# Side-chain changes in a nanobody designed against a VOC domain-containing protein

The target is a VOC domain-containing protein from the Rhizobium/Agrobacterium group.

Target sequence: MAFESILAGIAVADMQRARVWYSAFFDREPDRVPMATDMEWDFPGGSTVQVFKDEDRAGSSSATLVPDDLDAELARLAELGHQPKERSSGKFEVAIFEDMDGNRLVLAEPA

Starting nanobody, numbered sequentially along the chain: EVQLVESGGGVVQPGGSLRLSCVASRISVSIRIMAWYRQTPGNQRDWLATINSRGITAYADSVKGRFTVSRDNAKNTVYLQMNSLRPEDTALYYCRDENNHYWGQGTLVTVSS

Modelled complex:
Amino acid sequence: MAFESILAGIAVADMQRARVWYSAFFDREPDRVPMATDMEWDFPGGSTVQVFKDEDRAGSSSATLVPDDLDAELARLAELGHQPKERSSGKFEVAIFEDMDGNRLVLAEPA
Amino acid sequence: EVQLVESGGGVVQPGGSLRLSCVASRISVSIRIMAWYRQTPGNQRDWLATINSRGITAYADSVKGRFTVSRDNAKNTVYLQMNSLRPEDTALYYCRDENNHYWGQGTLVTVSS
Repeated sequence: MAFESILAGIAVADMQRARVWYSAFFDREPDRVPMATDMEWDFPGGSTVQVFKDEDRAGSSSATLVPDDLDAELARLAELGHQPKERSSGKFEVAIFEDMDGNRLVLAEPA
Repeated sequence: EVQLVESGGGVVQPGGSLRLSCVASRISVSIRIMAWYRQTPGNQRDWLATINSRGITAYADSVKGRFTVSRDNAKNTVYLQMNSLRPEDTALYYCRDENNHYWGQGTLVTVSS
């Protein structure tokens, strides 16, 4: 395989507003800020969420996050005042959150 | 039902100051990411300022140095202190809960000579 990792891109309108939101959602500061219009969080297994400035595309991105324990993560987020916009059950348990621009953060775990 | 109620708007001369309040019910501002926006007719709402649960703030360039967001957890209230007001600051001002996207109904600020 020629590709070794993946970054999930999330377009936002303002980097300062987004940093406050995502640092709270992920409960940590970005792992790196390669330039003024790009900040990144790394996750186990070599994946990365890349939040970048693009006013025209802000709110149109979607990323699926696979927690090691969905119920624990939902409880943590609820304590920080985050409630999911949508929940569903089936082959996967799914909870969907929206960031401040309306980008979708999908938390999913096999049922 | 979650409610955010803005107040403190009014008519002010250029160079003046106003303090807006946003009183929340059914949510605690102490644990939320709270923000201020404004809107002029025919335009989208513009983000102005954000404050998180740890007191970390961010501001739009257009208001940085003139506007200050703050919070009083005991009163479950978020404030926007607006100094050095200009005619282009005339707008309807909204408070927003950034975690779950609740909006207030707005308070009007008019800056005119």

All structures and outcomes described here are computed predictions, not experimental measurements.

## The rim of the interface

With aspartate in place of Tyr102 in the nanobody's CDR3, the mutant ranks lower than the starting design. Neither side chain holds a steady contact with the target, and the binder's neighbouring His101 even gains packing against target Lys85. The contacts do not explain the decline, and the starting sequence remains the working design.

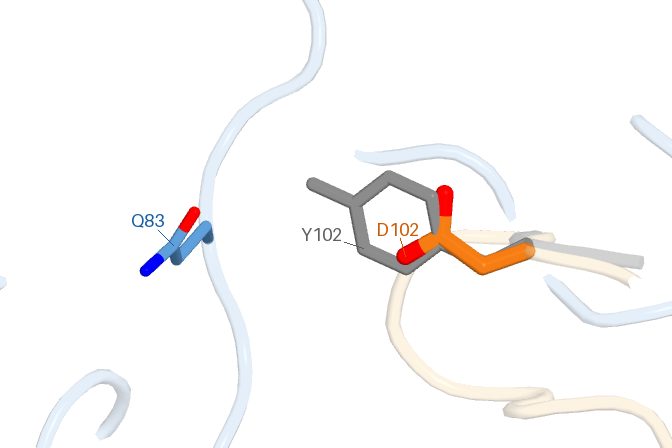
Aspartate (orange) in place of Tyr102 (gray), with target Gln83 (blue). In every panel, a dashed line is a polar contact in that particular model; the text follows the consensus of the predictions, so the two can differ.

Phenylalanine in place of Ile31, in CDR1, ranks far lower. The isoleucine only grazes target Glu79, Leu80 and Gly81, at the end of a helix, yet the mutant cannot be placed on the target with confidence. A rigid ring may fit this edge less well than a compact, branched side chain.

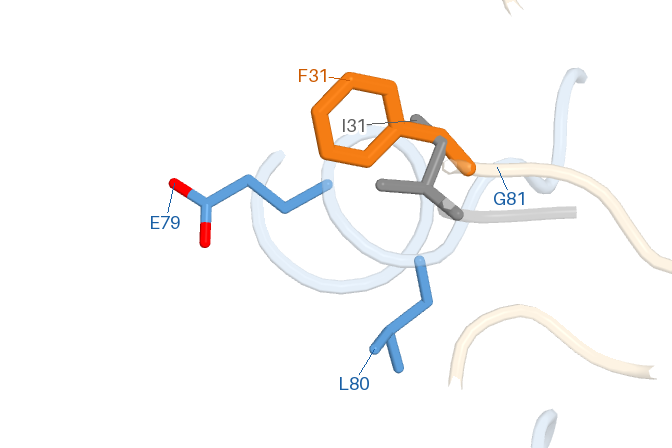
Phenylalanine in place of Ile31, with target Glu79, Leu80 and Gly81.

Histidine in place of Arg54, in CDR2, is predicted to weaken binding. The arginine forms a salt bridge with target Glu29, whereas histidine, shorter and mostly uncharged, makes no lasting contact. The binder's Asn100 gains a hydrogen bond to the backbone of target Gly81, but this apparently does not compensate, and the arginine stays.

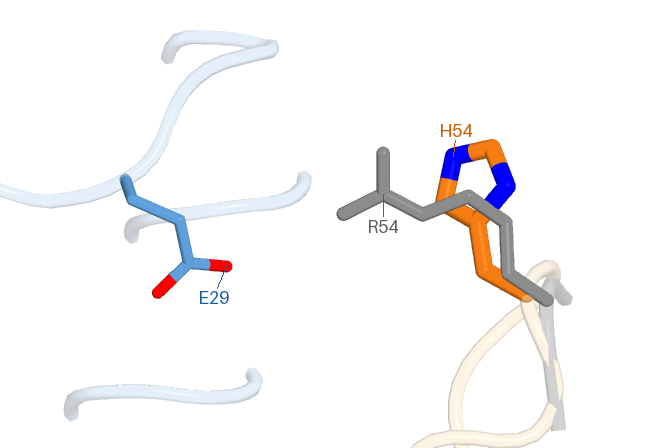
Histidine in place of Arg54, with target Glu29.

## The helix face and the neighbouring loops

The mutant with phenylalanine in place of Glu98, in the binder's CDR3, ranks much worse. The glutamate hydrogen-bonds to target Trp21 through its own backbone, and the mutant has no reliable binding mode. Since phenylalanine has the same backbone atoms, the cause may be indirect, with the ring crowding the site or reshaping the loop.

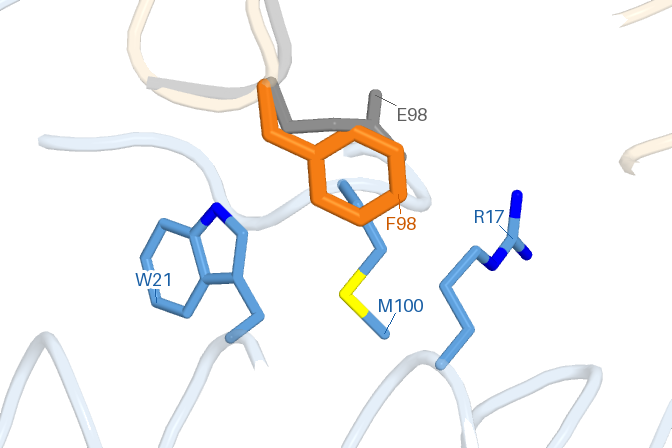
Phenylalanine in place of Glu98, laid onto the earlier design's pose, with target Arg17, Trp21 and Met100.

With asparagine in place of Thr50, in CDR2, the modelled interface deteriorates sharply. Threonine rests against target Val20, a nonpolar side chain on the helix that also carries Trp21, and after the change the position of the nanobody becomes uncertain. Asparagine lacks threonine's methyl group, and its amide is probably a poor partner for the valine at this spot.

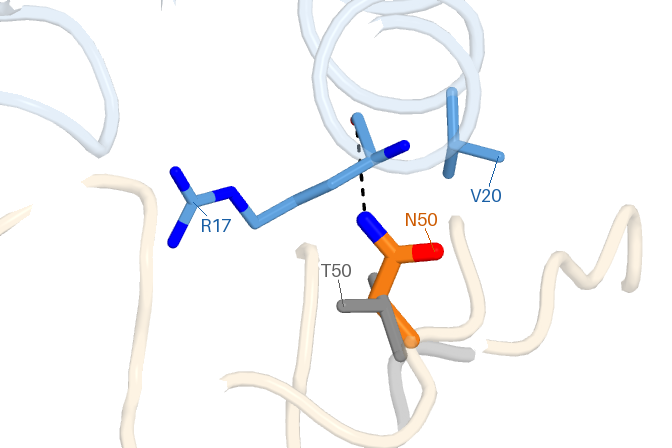
Asparagine in place of Thr50, with target Arg17 and Val20.

Valine in place of Arg96, at the base of CDR3, ranks far lower. The arginine lies close to the like charge of target Arg17, but it also hydrogen-bonds to the backbone of target Met100. Valine removes the repulsion and cannot make that side-chain bond. No dependable complex emerges, which suggests that the arginine contributes more than it costs.

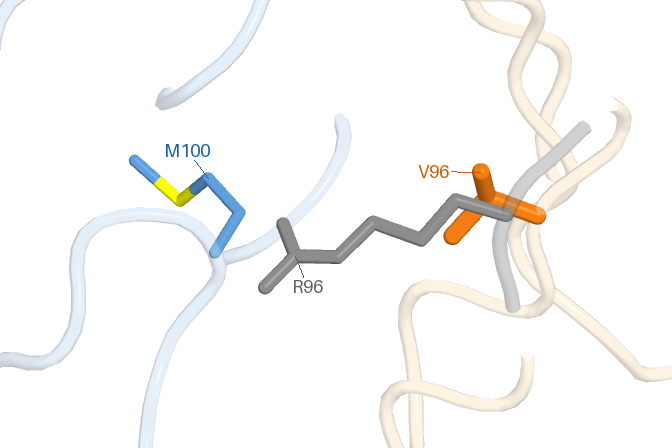
Valine in place of Arg96, with target Met100.

Tyrosine in place of Ile31 is predicted to weaken binding greatly. The light CDR1 contact with target Glu79, Leu80 and Gly81 gives way to an uncertain placement, as it does with phenylalanine. Adding a hydroxyl group evidently does not make the ring acceptable.

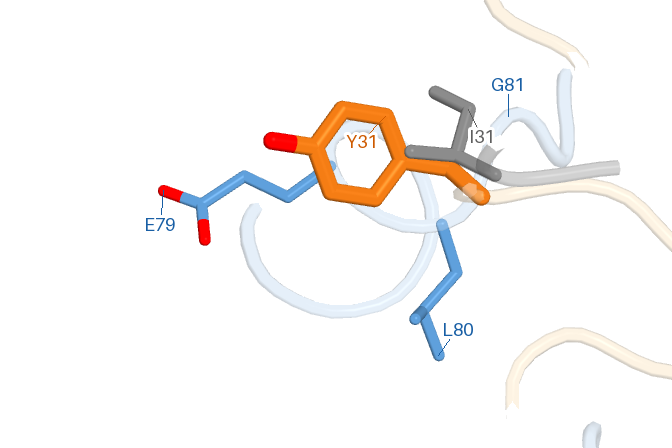
Tyrosine in place of Ile31, with target Glu79, Leu80 and Gly81.

Threonine in place of Asn52, in CDR2, leaves the ranking essentially unchanged. Both of these small polar residues pack against target Val20, so the contact does not appear to need the amide. With nothing gained, the working design keeps its asparagine.

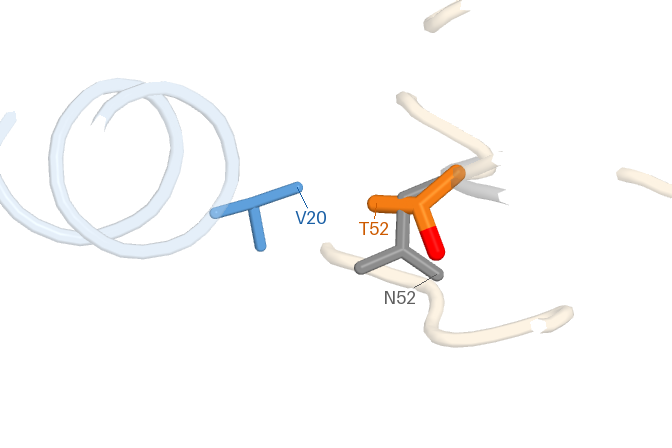
Threonine in place of Asn52, with target Val20.

The mutant carrying leucine in place of Tyr59, at the end of CDR2, ranks much lower. The tyrosine merely brushes target Gln16, yet without it the model finds no convincing arrangement of the two proteins. So slight a contact does not account for the result, and the ring may instead support the nanobody's own structure.

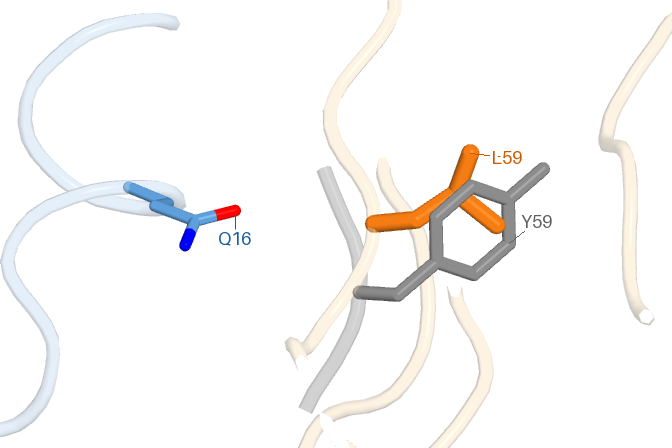
Leucine in place of Tyr59, with target Gln16.

Glutamate in place of Arg96 makes the modelled interface deteriorate severely. Reversing the charge could in principle turn repulsion from target Arg17 into attraction, but the mutant has no well-defined pose. Like valine, glutamate is shorter than arginine and has no side-chain donor for the backbone of target Met100. That shared deficit plausibly explains both results.

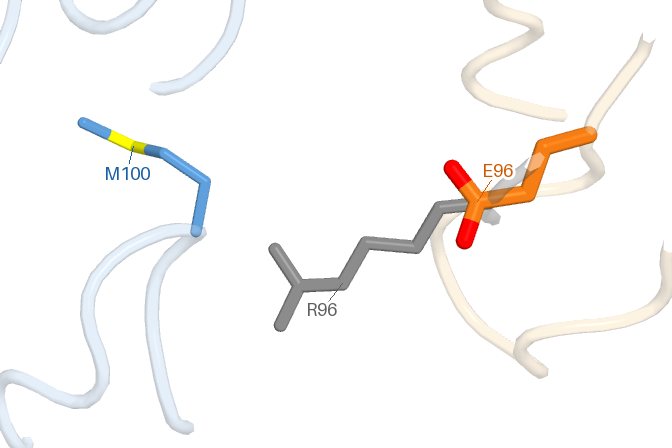
Glutamate in place of Arg96, with target Met100.

With histidine in place of Ile31, the mutant ranks far worse. Where isoleucine lightly meets target Glu79, Leu80 and Gly81, this smaller and more polar ring also leaves the docking unresolved. Phenylalanine, tyrosine and histidine differ widely in polarity, so their flat shape or their lack of isoleucine's branching is the likelier cause.

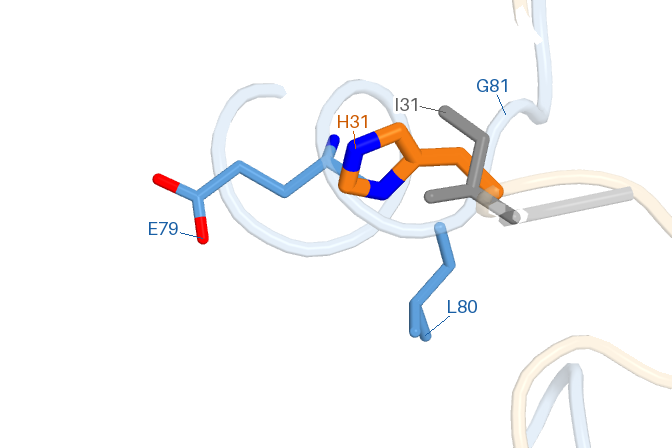
Histidine in place of Ile31, with target Glu79, Leu80 and Gly81.

## From the Trp21 patch to the target's strands

Serine in place of Asn100, in CDR3, is predicted to weaken binding substantially. The asparagine packs against target Gln83 and hydrogen-bonds to its backbone, while the serine mutant cannot be positioned reliably. Serine is also polar, but it may be too short to supply the same bonding and packing.

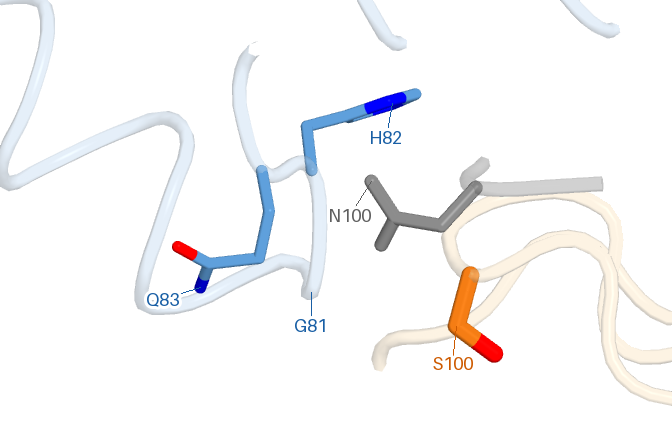
Serine in place of Asn100, with target Gly81, His82 and Gln83.

Phenylalanine in place of Ile33, in CDR1, ranks much worse. Isoleucine sits on the nonpolar patch formed by target Trp21 and Ala24, and the mutant yields no trustworthy complex. As both side chains are hydrophobic, the difficulty probably lies in size and shape.

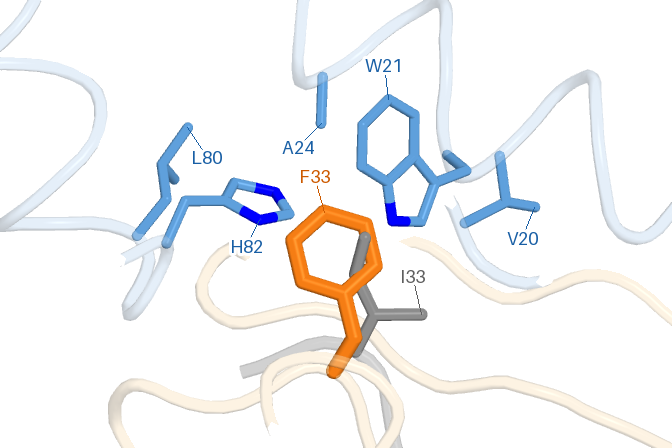
Phenylalanine in place of Ile33, with target Val20, Trp21, Ala24, Leu80 and His82.

The modelled interface deteriorates markedly with asparagine in place of His101, in CDR3. The histidine lies against target Glu98 and hydrogen-bonds to the backbone of target Asp99, and without it the nanobody's placement is doubtful. Asparagine can mimic some of histidine's hydrogen bonding, but perhaps not the reach and flat surface of its ring.

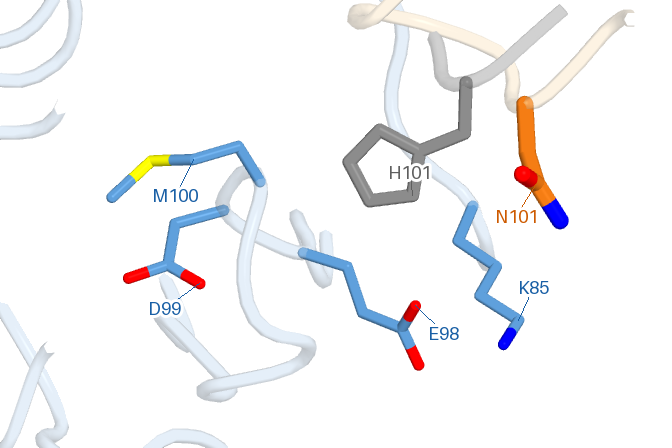
Asparagine in place of His101, with target Lys85, Glu98, Asp99 and Met100.

## Around target Val20 and Gly81

With aspartate in place of Asn52, the mutant ranks higher. The two side chains are nearly identical in shape, and both pack against target Val20, as threonine does. The negative charge is what sets aspartate apart, but no new charged partner appears, so the contacts leave the gain unexplained. This mutant becomes the working design.

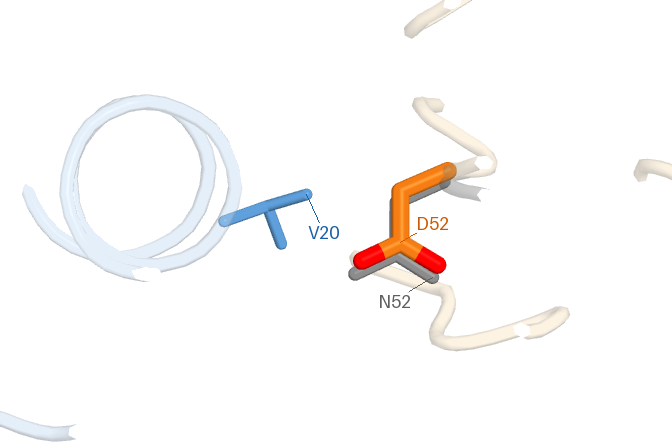
Aspartate in place of Asn52, with target Val20.

Tyrosine in place of Ile33 ranks far lower than the new working design. Isoleucine packs against target Trp21 in that design, whereas the mutant has no credible binding mode. Together with the phenylalanine result, this suggests that the space beside the tryptophan suits a branched aliphatic group and is too tight for a large ring.

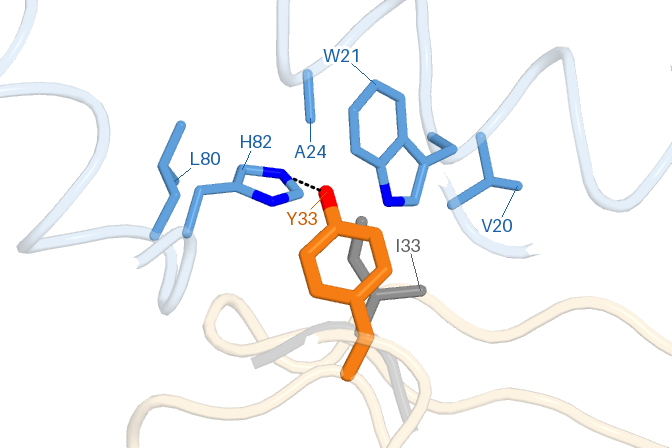
Tyrosine in place of Ile33, with target Val20, Trp21, Ala24, Leu80 and His82.

Isoleucine in place of Arg32, in CDR1, is predicted to strengthen binding. Both residues pack against target Gly81, and most of the difference appears nearby. The binder's Ile33 gains contact with target Val20, and its Asn100 gains hydrogen bonds to the backbone of target Gly81 and, through its own backbone, to target Lys85. Meanwhile the binder's Asn99 stops packing against Gly81. A shorter, uncharged side chain may let CDR1 and CDR3 settle more closely onto the target. The change is carried forward alongside Asp52.

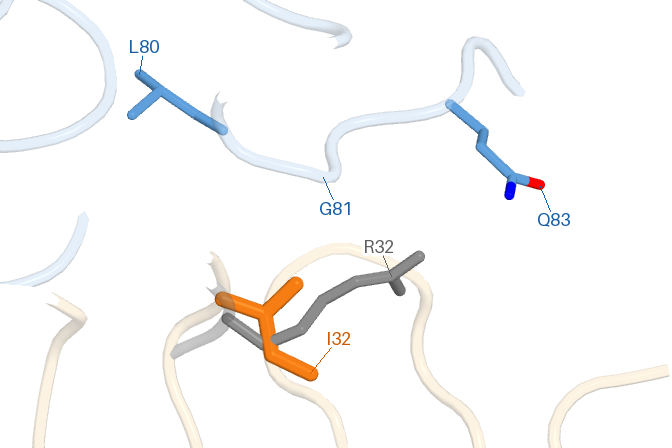
Isoleucine in place of Arg32, with target Leu80, Gly81 and Gln83.

The mutant with phenylalanine in place of Ala58, in CDR2, ranks far worse. Alanine packs against target Gln16. The ring keeps that contact and reaches target Val20, and the binder's His101 gains packing against target Met100. However, the binder's Trp47 loses target Asp14, its Thr50 loses Val20, and its Lys64 no longer hydrogen-bonds to Gln16. The larger side chain seems to win its contact by displacing its neighbours, so alanine is retained.

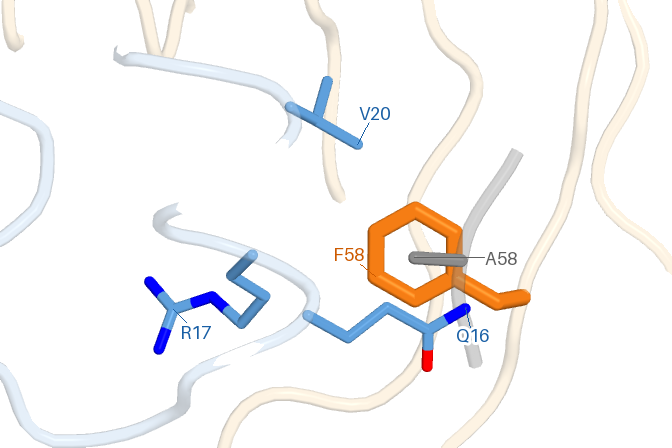
Phenylalanine in place of Ala58, with target Gln16, Arg17 and Val20.

Leucine in place of Asn99, in CDR3, ranks much lower. Asparagine packs against target His82 and hydrogen-bonds both to it and to the backbone of target Leu80. Leucine keeps the His82 packing and adds contact with target Trp21, but it loses the hydrogen bonds, and the binder's Asn100 no longer packs against target Gln83. Extra hydrophobic contact appears to be a poor exchange for these polar interactions, and the change is dropped.

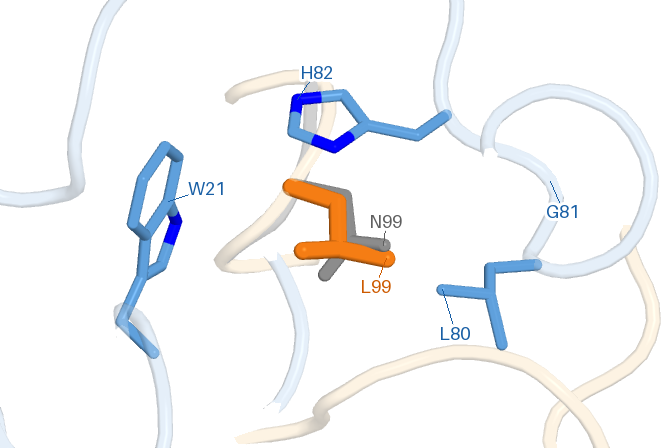
Leucine in place of Asn99, with target Trp21, Leu80, Gly81 and His82.

## The complete interface

The best design combines aspartate in place of Asn52 with isoleucine in place of Arg32. It ranks far higher than the starting nanobody, and its interface is predicted with moderate confidence.

Final sequence: EVQLVESGGGVVQPGGSLRLSCVASRISVSIIIMAWYRQTPGNQRDWLATIDSRGITAYADSVKGRFTVSRDNAKNTVYLQMNSLRPEDTALYYCRDENNHYWGQGTLVTVSS

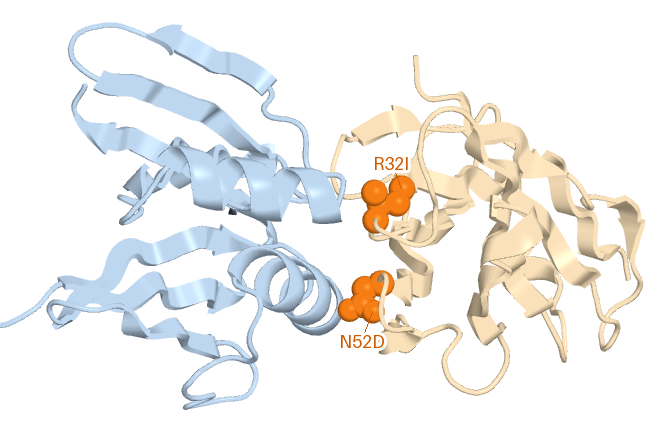
The whole final complex, with the target in pale blue, the binder in pale orange and the side chains that differ from the start as orange spheres.

## What the target wants from a binder

On the helix carrying target Gln16, Val20 and Trp21, the predictions favor compact side chains: Ile33, Thr50, Ala58 and a small polar residue at binder position 52, with aspartate the best of those tried. The binder's Glu98 adds a backbone hydrogen bond to Trp21. Its framework residues Tyr37, Trp47 and Lys64 also engage target Asp14, Gln16 and Arg17, although their importance is untested.

Beside target Leu80 and Gly81, the predictions favor isoleucine at binder positions 31 and 32. In CDR3 they favor hydrogen bonding, largely to the target's backbone: Asn99 and Asn100 along the stretch from Leu80 to Lys85, His101 at Asp99, and Arg96 at Met100 despite the like charge nearby. The binder's Arg54 is preferred to histidine, although its salt bridge to target Glu29 is not evident in the final model.

The changes to avoid, by these predictions, are aromatic rings at binder positions 31, 33, 58 and 98, asparagine at position 50, and replacements that shorten or remove the hydrogen-bonding groups of CDR3. Even residues with little or no target contact call for care, since the binder's Tyr59 and Tyr102 both rank better than the replacements tried.